An exposed β-sheet poses an awkward chemical problem: a binder has to cover its greasy side chains while giving the neighboring polar groups something in return for the water they lose. The target here, the uncharacterized Bacillus subtilis protein YjdB, presented such a mix of aromatic and polar residues.

Target sequence: HEINSTPTEVKNISISPTHVIKIQDYNLPLKVGETYSVKNNSATRYWTDNQKVAEVDQNGLVTAKSKGKATITLFKGTAVFGKVYVTVY

Starting design, an 85-residue helical minibinder: MTVREALKEIERLLDRMSNVSNNQKTLIKDILRDVAASRLSDSRVIAIYEEVREVLKGFRASGAEGPSANTRLLEKILAIIKKYQ

The two are predicted to dock like this:
Amino acid sequence: HEINSTPTEVKNISISPTHVIKIQDYNLPLKVGETYSVKNNSATRYWTDNQKVAEVDQNGLVTAKSKGKATITLFKGTAVFGKVYVTVY
Amino acid sequence: MTVREALKEIERLLDRMSNVSNNQKTLIKDILRDVAASRLSDSRVIAIYEEVREVLKGFRASGAEGPSANTRLLEKILAIIKKYQ
Repeated sequence: HEINSTPTEVKNISISPTHVIKIQDYNLPLKVGETYSVKNNSATRYWTDNQKVAEVDQNGLVTAKSKGKATITLFKGTAVFGKVYVTVY
Repeated sequence: MTVREALKEIERLLDRMSNVSNNQKTLIKDILRDVAASRLSDSRVIAIYEEVREVLKGFRASGAEGPSANTRLLEKILAIIKKYQ
């Protein structure tokens, strides 16, 4: 069913001890009002392309605001570290 | 033109752009300030700023707006910065 709405195995994306420091991009379905942490210890900044749909704070906490789509970008410095594709329903 | 003057010019341009969200204006300003605080020479910083300013002027004139257009703008700016590092 909708396992992706509450991903419980995010840790597998970047668990290699000496592996690539970027994460695989993933989909994140959220209901309006729901929150979810996209925090990664390697990320230095979080950004949303669509604040009306999903906001993200400086600690990586995403808040679903209204139905639609938003992409959360995780940065390491000025480099893109990963993206989370939020769908708010 | 100094780094400080070039940055102020870009910030003024950003503030006048109606097709860029306030959220993205803040991000771009922060990124450009990080460039100025880096170990890059002033001439490299000014070169980055000049290229960014031209991209912003073109984006403003295009009238493009919305999340995908703003994401493409951000990607262009990041690519410019990466080129000088």

All structures and all gains or losses in binding were computed, and none was checked by experiment. Residues below belong to the binder unless marked as the target's.

The thing to know about the first candidate, T71W with L74R, is that it slightly weakened the predicted interaction. On helix 4, T71 had hydrogen-bonded to target D49 and L74 had rested against target W47. Neither replacement held a contact, and the binder sat differently. A charged arginine may have been a poor stand-in for leucine, but the two effects could not be separated.

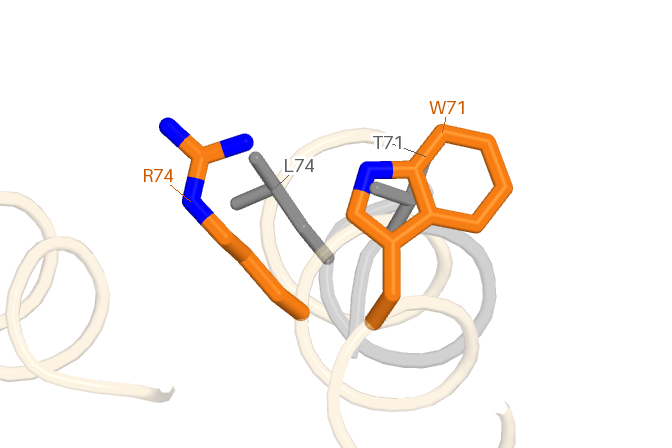
L74R and T71W, with the old binder overlaid on the new pose, old side chains gray and new ones orange; target residues, blue in close-ups, are too distant to appear here. Here and below, any dashes link polar atoms that lie close in one sampled model; the text follows the consensus of the predictions, so the two can differ.

Variant P67Y/L74M/L78F/I81H behaved in the model as a severely compromised binder. The original helix 4 residues had met target N50, W47, F75 and, marginally, T78, respectively. The variant could not be placed reliably, so no single substitution could be blamed.

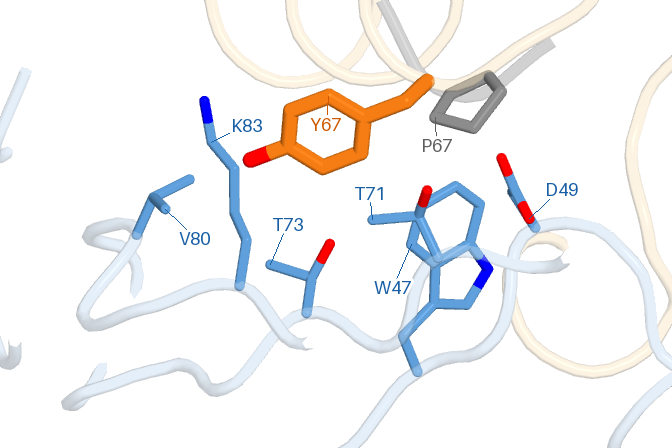
P67Y, with the old binder overlaid on the new pose, near target W47, D49 and V80.

The interaction made by the T71E variant lost predicted strength against the starting design. Its placement was uncertain, but swapping a hydrogen-bond donor for a carboxylate beside target D49 plausibly introduced repulsion.

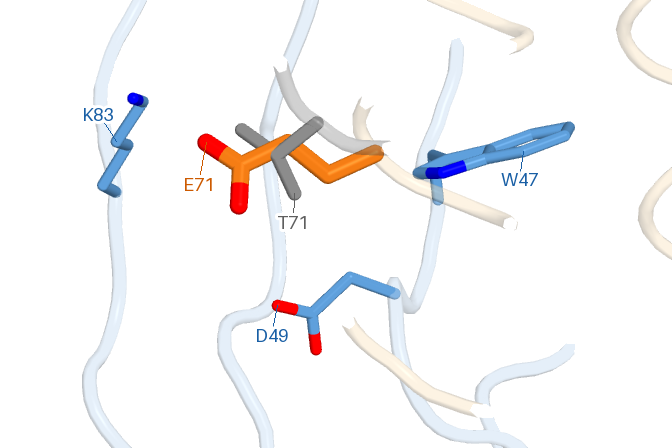
Binder T71E with target W47, D49 and K83.

The S38E/A47E/E50K/R53M variant was expected to bind on par with the starting design. Loop residue 38 gained a hydrogen bond to target T78, and I31 settled against that same threonine, while the three helix 3 positions stayed out of contact. The added contacts brought no evident benefit, and the starting design stayed.

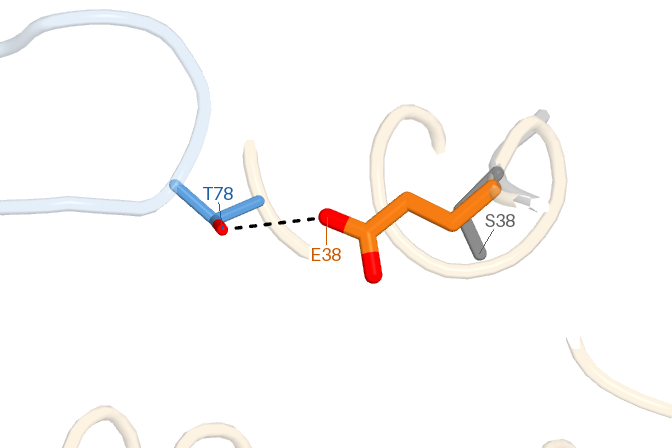
S38E beside target T78, with the old binder overlaid on the new pose.

The point about I31L is that it strengthened the predicted interaction. Isoleucine at this helix 2 position had only grazed target R45 and T78, whereas leucine nestled against target F75 and T78. Leucine branches farther from the backbone, which probably put the same hydrophobic bulk within better reach of the ring. This became the best design so far.

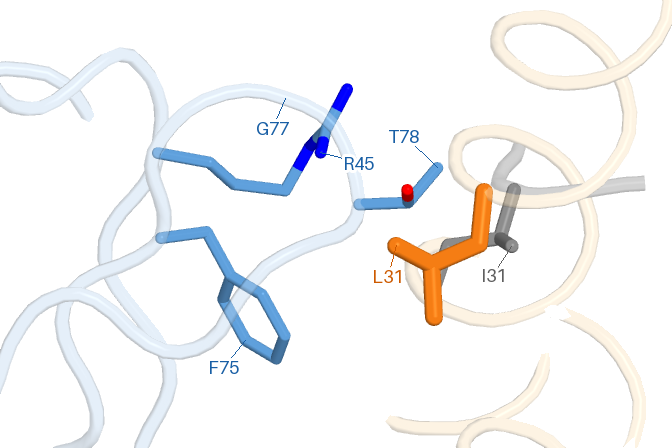
I31L among target R45, F75, G77 and T78.

Variant T71H came out of the prediction as probably a poorer binder than the I31L design. T71 by now only brushed target D49, and histidine both lay against it and hydrogen-bonded to it. The binder shifted, however, so the closer local contact may have cost some overall fit.

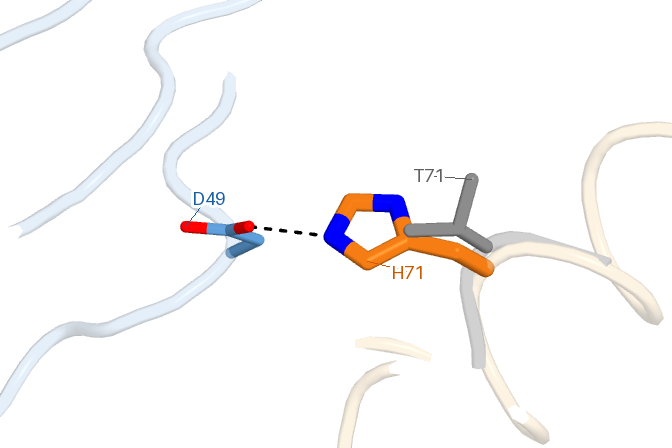
T71H beside target D49, with the old binder overlaid on the new pose.

With N23S and V35Q, the modelled interaction probably lost strength against the best design so far. On helix 2, N23 had hydrogen-bonded to the backbone of target T48 and leaned on target Q51. The shorter serine scarcely reached target T48 and V56, and Q35 gave up valine's faint contact with target T78. The binder moved, giving S21 and Q24 new contacts but parting L27, D30 and I81 from target F75, R45 and T78, respectively.

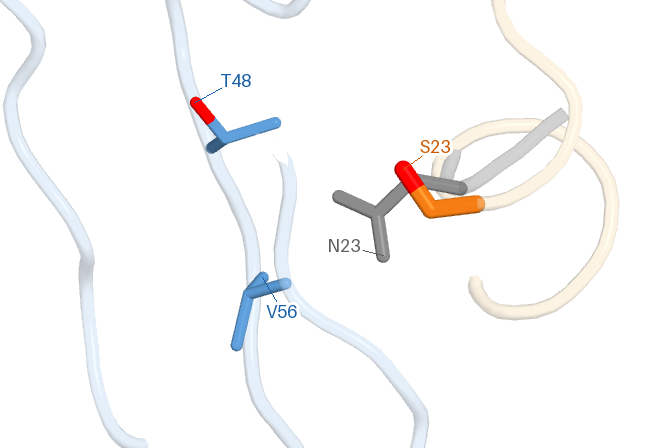
N23S near target T48 and V56, with the old binder overlaid on the new pose.

The T26N/D30G/R44K/Y49F variant was predicted to bind about as well as the best design so far, and was not kept. Of these positions, only 30, on helix 2, touched the target. Its salt bridge to target R45 gave way to a hydrogen bond from the glycine backbone, suggesting that this charge pair was dispensable.

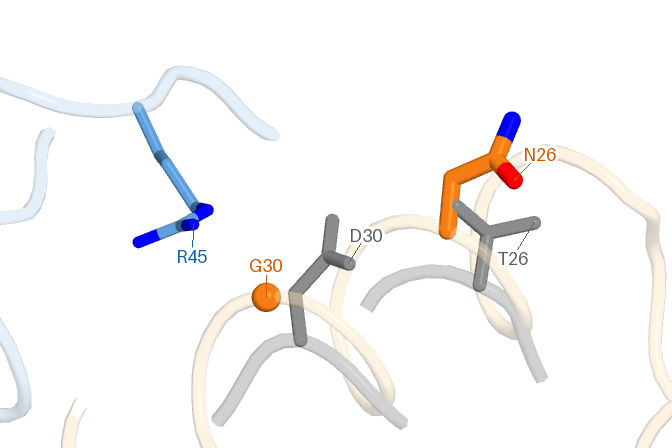
D30G and T26N, shown with target R45.

What mattered about G58S is that it left the predicted interaction essentially alone. Neither glycine nor serine at this helix 3 position engaged the target, and the I31L design remained in place.

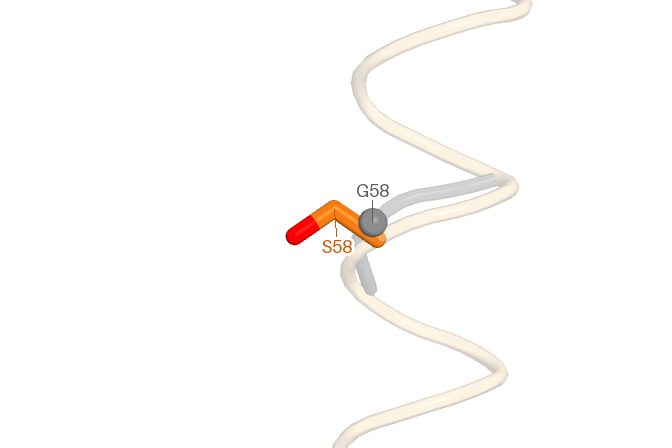
G58S, with no target residue near enough to draw.

Variant N23I/Q85H behaved as a much weaker binder in the model. Isoleucine lay against target W47, D49 and Q51, and its backbone bonded to that tryptophan, but asparagine's bond to the target T48 backbone was gone. L78 also lost target F75, while residue 85 skimmed target T78 as before. As with serine, losing the amide was a plausible cause, although neither substitution at 23 was tried alone.

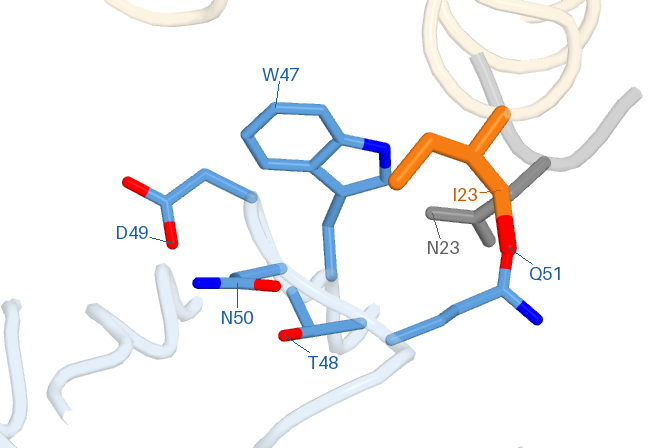
N23I among target W47, T48, D49, N50 and Q51.

The interaction made by D30G/E50K/G58S/A64E gained predicted strength over the best design so far, and all four substitutions were carried forward. G30 again traded the salt bridge with target R45 for a backbone hydrogen bond, and the N23 backbone gained a bond to target W47. Positions 50 and 58 on helix 3 and 64 in a loop made no lasting contact. Only A64E had not already appeared in a neutral candidate, but the gain could equally have come from the combination.

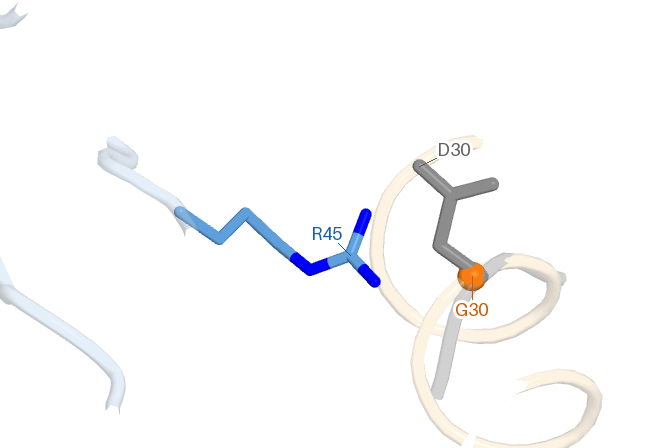
D30G beside target R45.

The L27Q variant was expected to bind more weakly than this new best design. From helix 2, leucine had spanned target W47 and F75. Glutamine kept the tryptophan and bonded to the target Y46 backbone, but let go of the phenylalanine, while N23 traded its contacts with target W47 and Q51 for a bond to that same backbone. New hydrogen bonds apparently did not repay the lost hydrophobic cover.

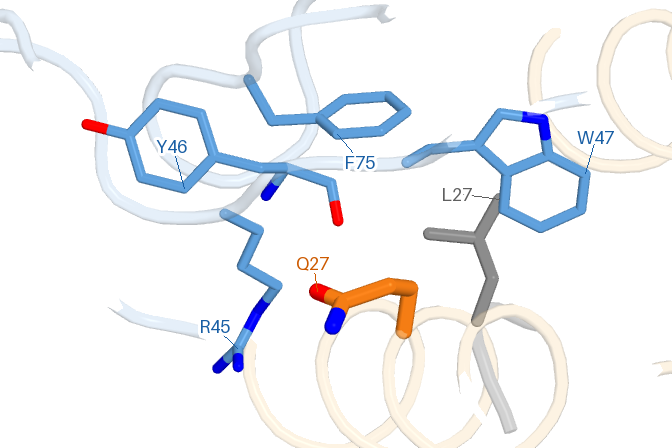
L27Q with target R45, Y46, W47 and F75.

The thing to know about R44K is that it weakened the computed interaction. Neither side chain at this helix 3 position held on to the target. Elsewhere, N23 lost its contacts with target W47, while L31, P67 and N70 gained others. The contacts did not explain how so mild a swap acted.

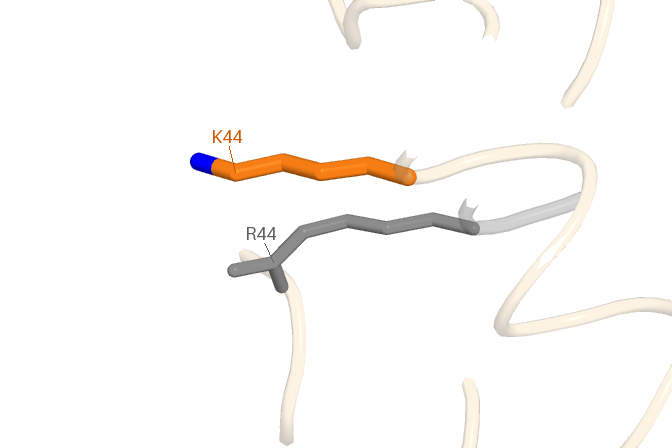
R44K, with no target residue within drawing range.

Variant I10V was modelled as a binder roughly equivalent to the best design so far, and was set aside. This helix 1 position lay outside the interface. L31 and Q85 picked up contacts with target T78 as L74 lost target W47, perhaps an even trade.

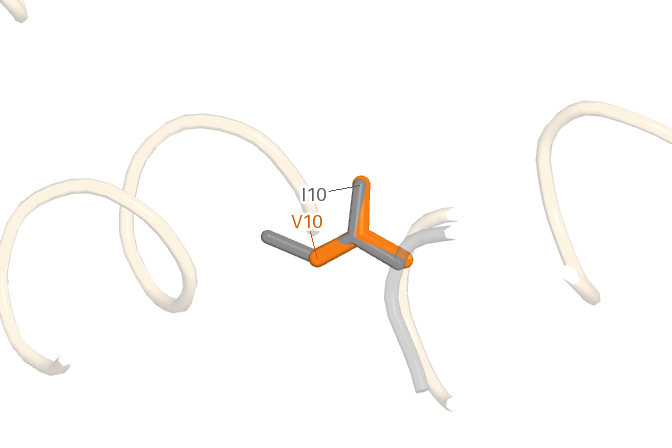
I10V, with no target residue nearby.

The interaction made by L74F lost a great deal of predicted strength. Leucine had sat against target W47, and with phenylalanine no trustworthy arrangement emerged. The larger, rigid ring may not have fitted. Every candidate that replaced L74 had fared worse, but only this one isolated the position.

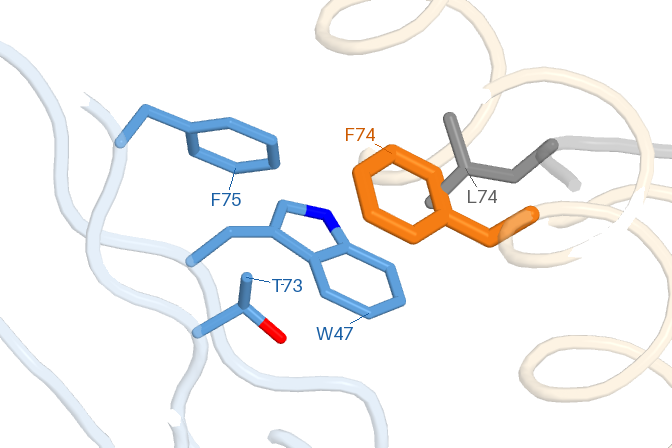
L74F near target W47, T73 and F75.

The I10V/G30A/R44K/Y49F variant was expected to show weaker binding than the best design so far. Alanine lost glycine's backbone bond to target R45 and hardly reached it, while the other three positions remained out of contact. I81 left target T78, though N23, L31 and P67 gained contacts. Since R44K had been unfavorable alone, alanine was not necessarily responsible.

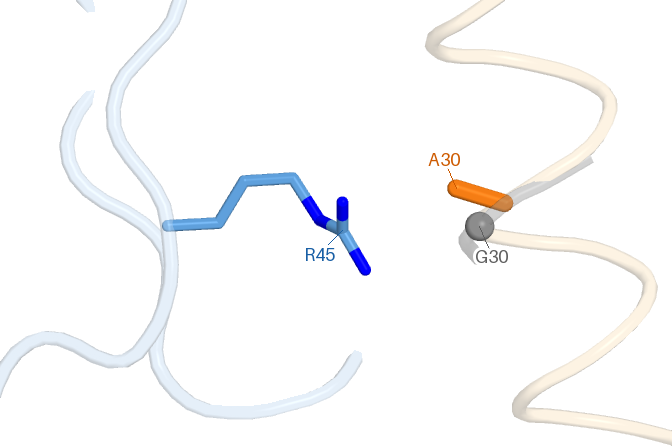
G30A beside target R45.

The point about V20M with T26N is that the pair greatly strengthened the predicted interaction, and both were kept. Neither loop position 20 nor helix 2 position 26 held a target contact before or after. Nearby, N23 exchanged its backbone bond to target W47 for a bond to the target Y46 backbone, S21 took over from it against target Q51, and L31 met target T78. The pair may have adjusted how the start of helix 2 was seated, but the contacts did not account for so large a gain.

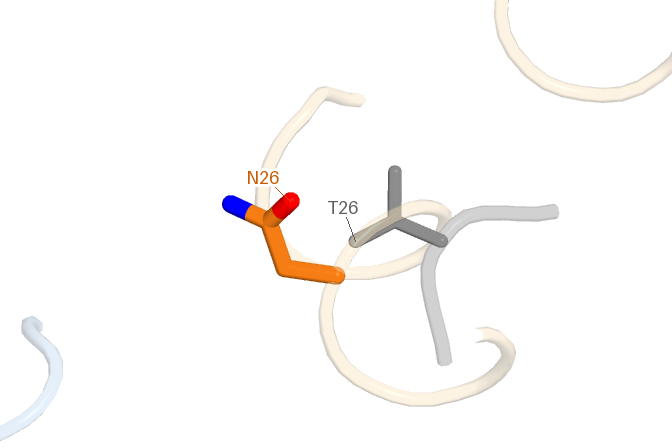
T26N, with no target residue close enough to show.

That candidate was the best overall, combining V20M, T26N, D30G, I31L, E50K, G58S and A64E. It was predicted to bind far better than the starting design, through a confidently modelled interface.

Final sequence: MTVREALKEIERLLDRMSNMSNNQKNLIKGLLRDVAASRLSDSRVIAIYKEVREVLKSFRASGEEGPSANTRLLEKILAIIKKYQ

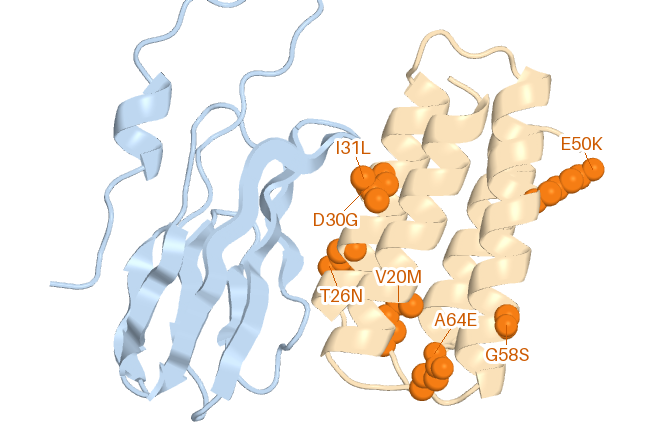
The final complex, with the target pale blue, the binder pale orange and side chains that differ from the start as orange spheres.

For this target, the predictions favored a leucine surface from helices 2 and 4 over the two aromatic rings: L27 and L74 spanning target W47 and F75, with L31 and L78 adding to the phenylalanine's cover. Around it they favored polar anchors, chiefly the N23 amide, with that residue bonding to the backbone of target Y46 and T48. N70 bonded to the target D49 backbone and D34 paired with target R45, though neither was varied. S21, Q24, P67 and I81 completed the rim, and glycine sufficed at 30.

The predictions went against a polar glutamine at 27, an aromatic ring at 74, an acid or probably a bulky residue at 71, and both candidates that replaced N23. Extra hydrogen bonds were no guarantee of improvement, and positions away from the interface could move predicted binding in either direction.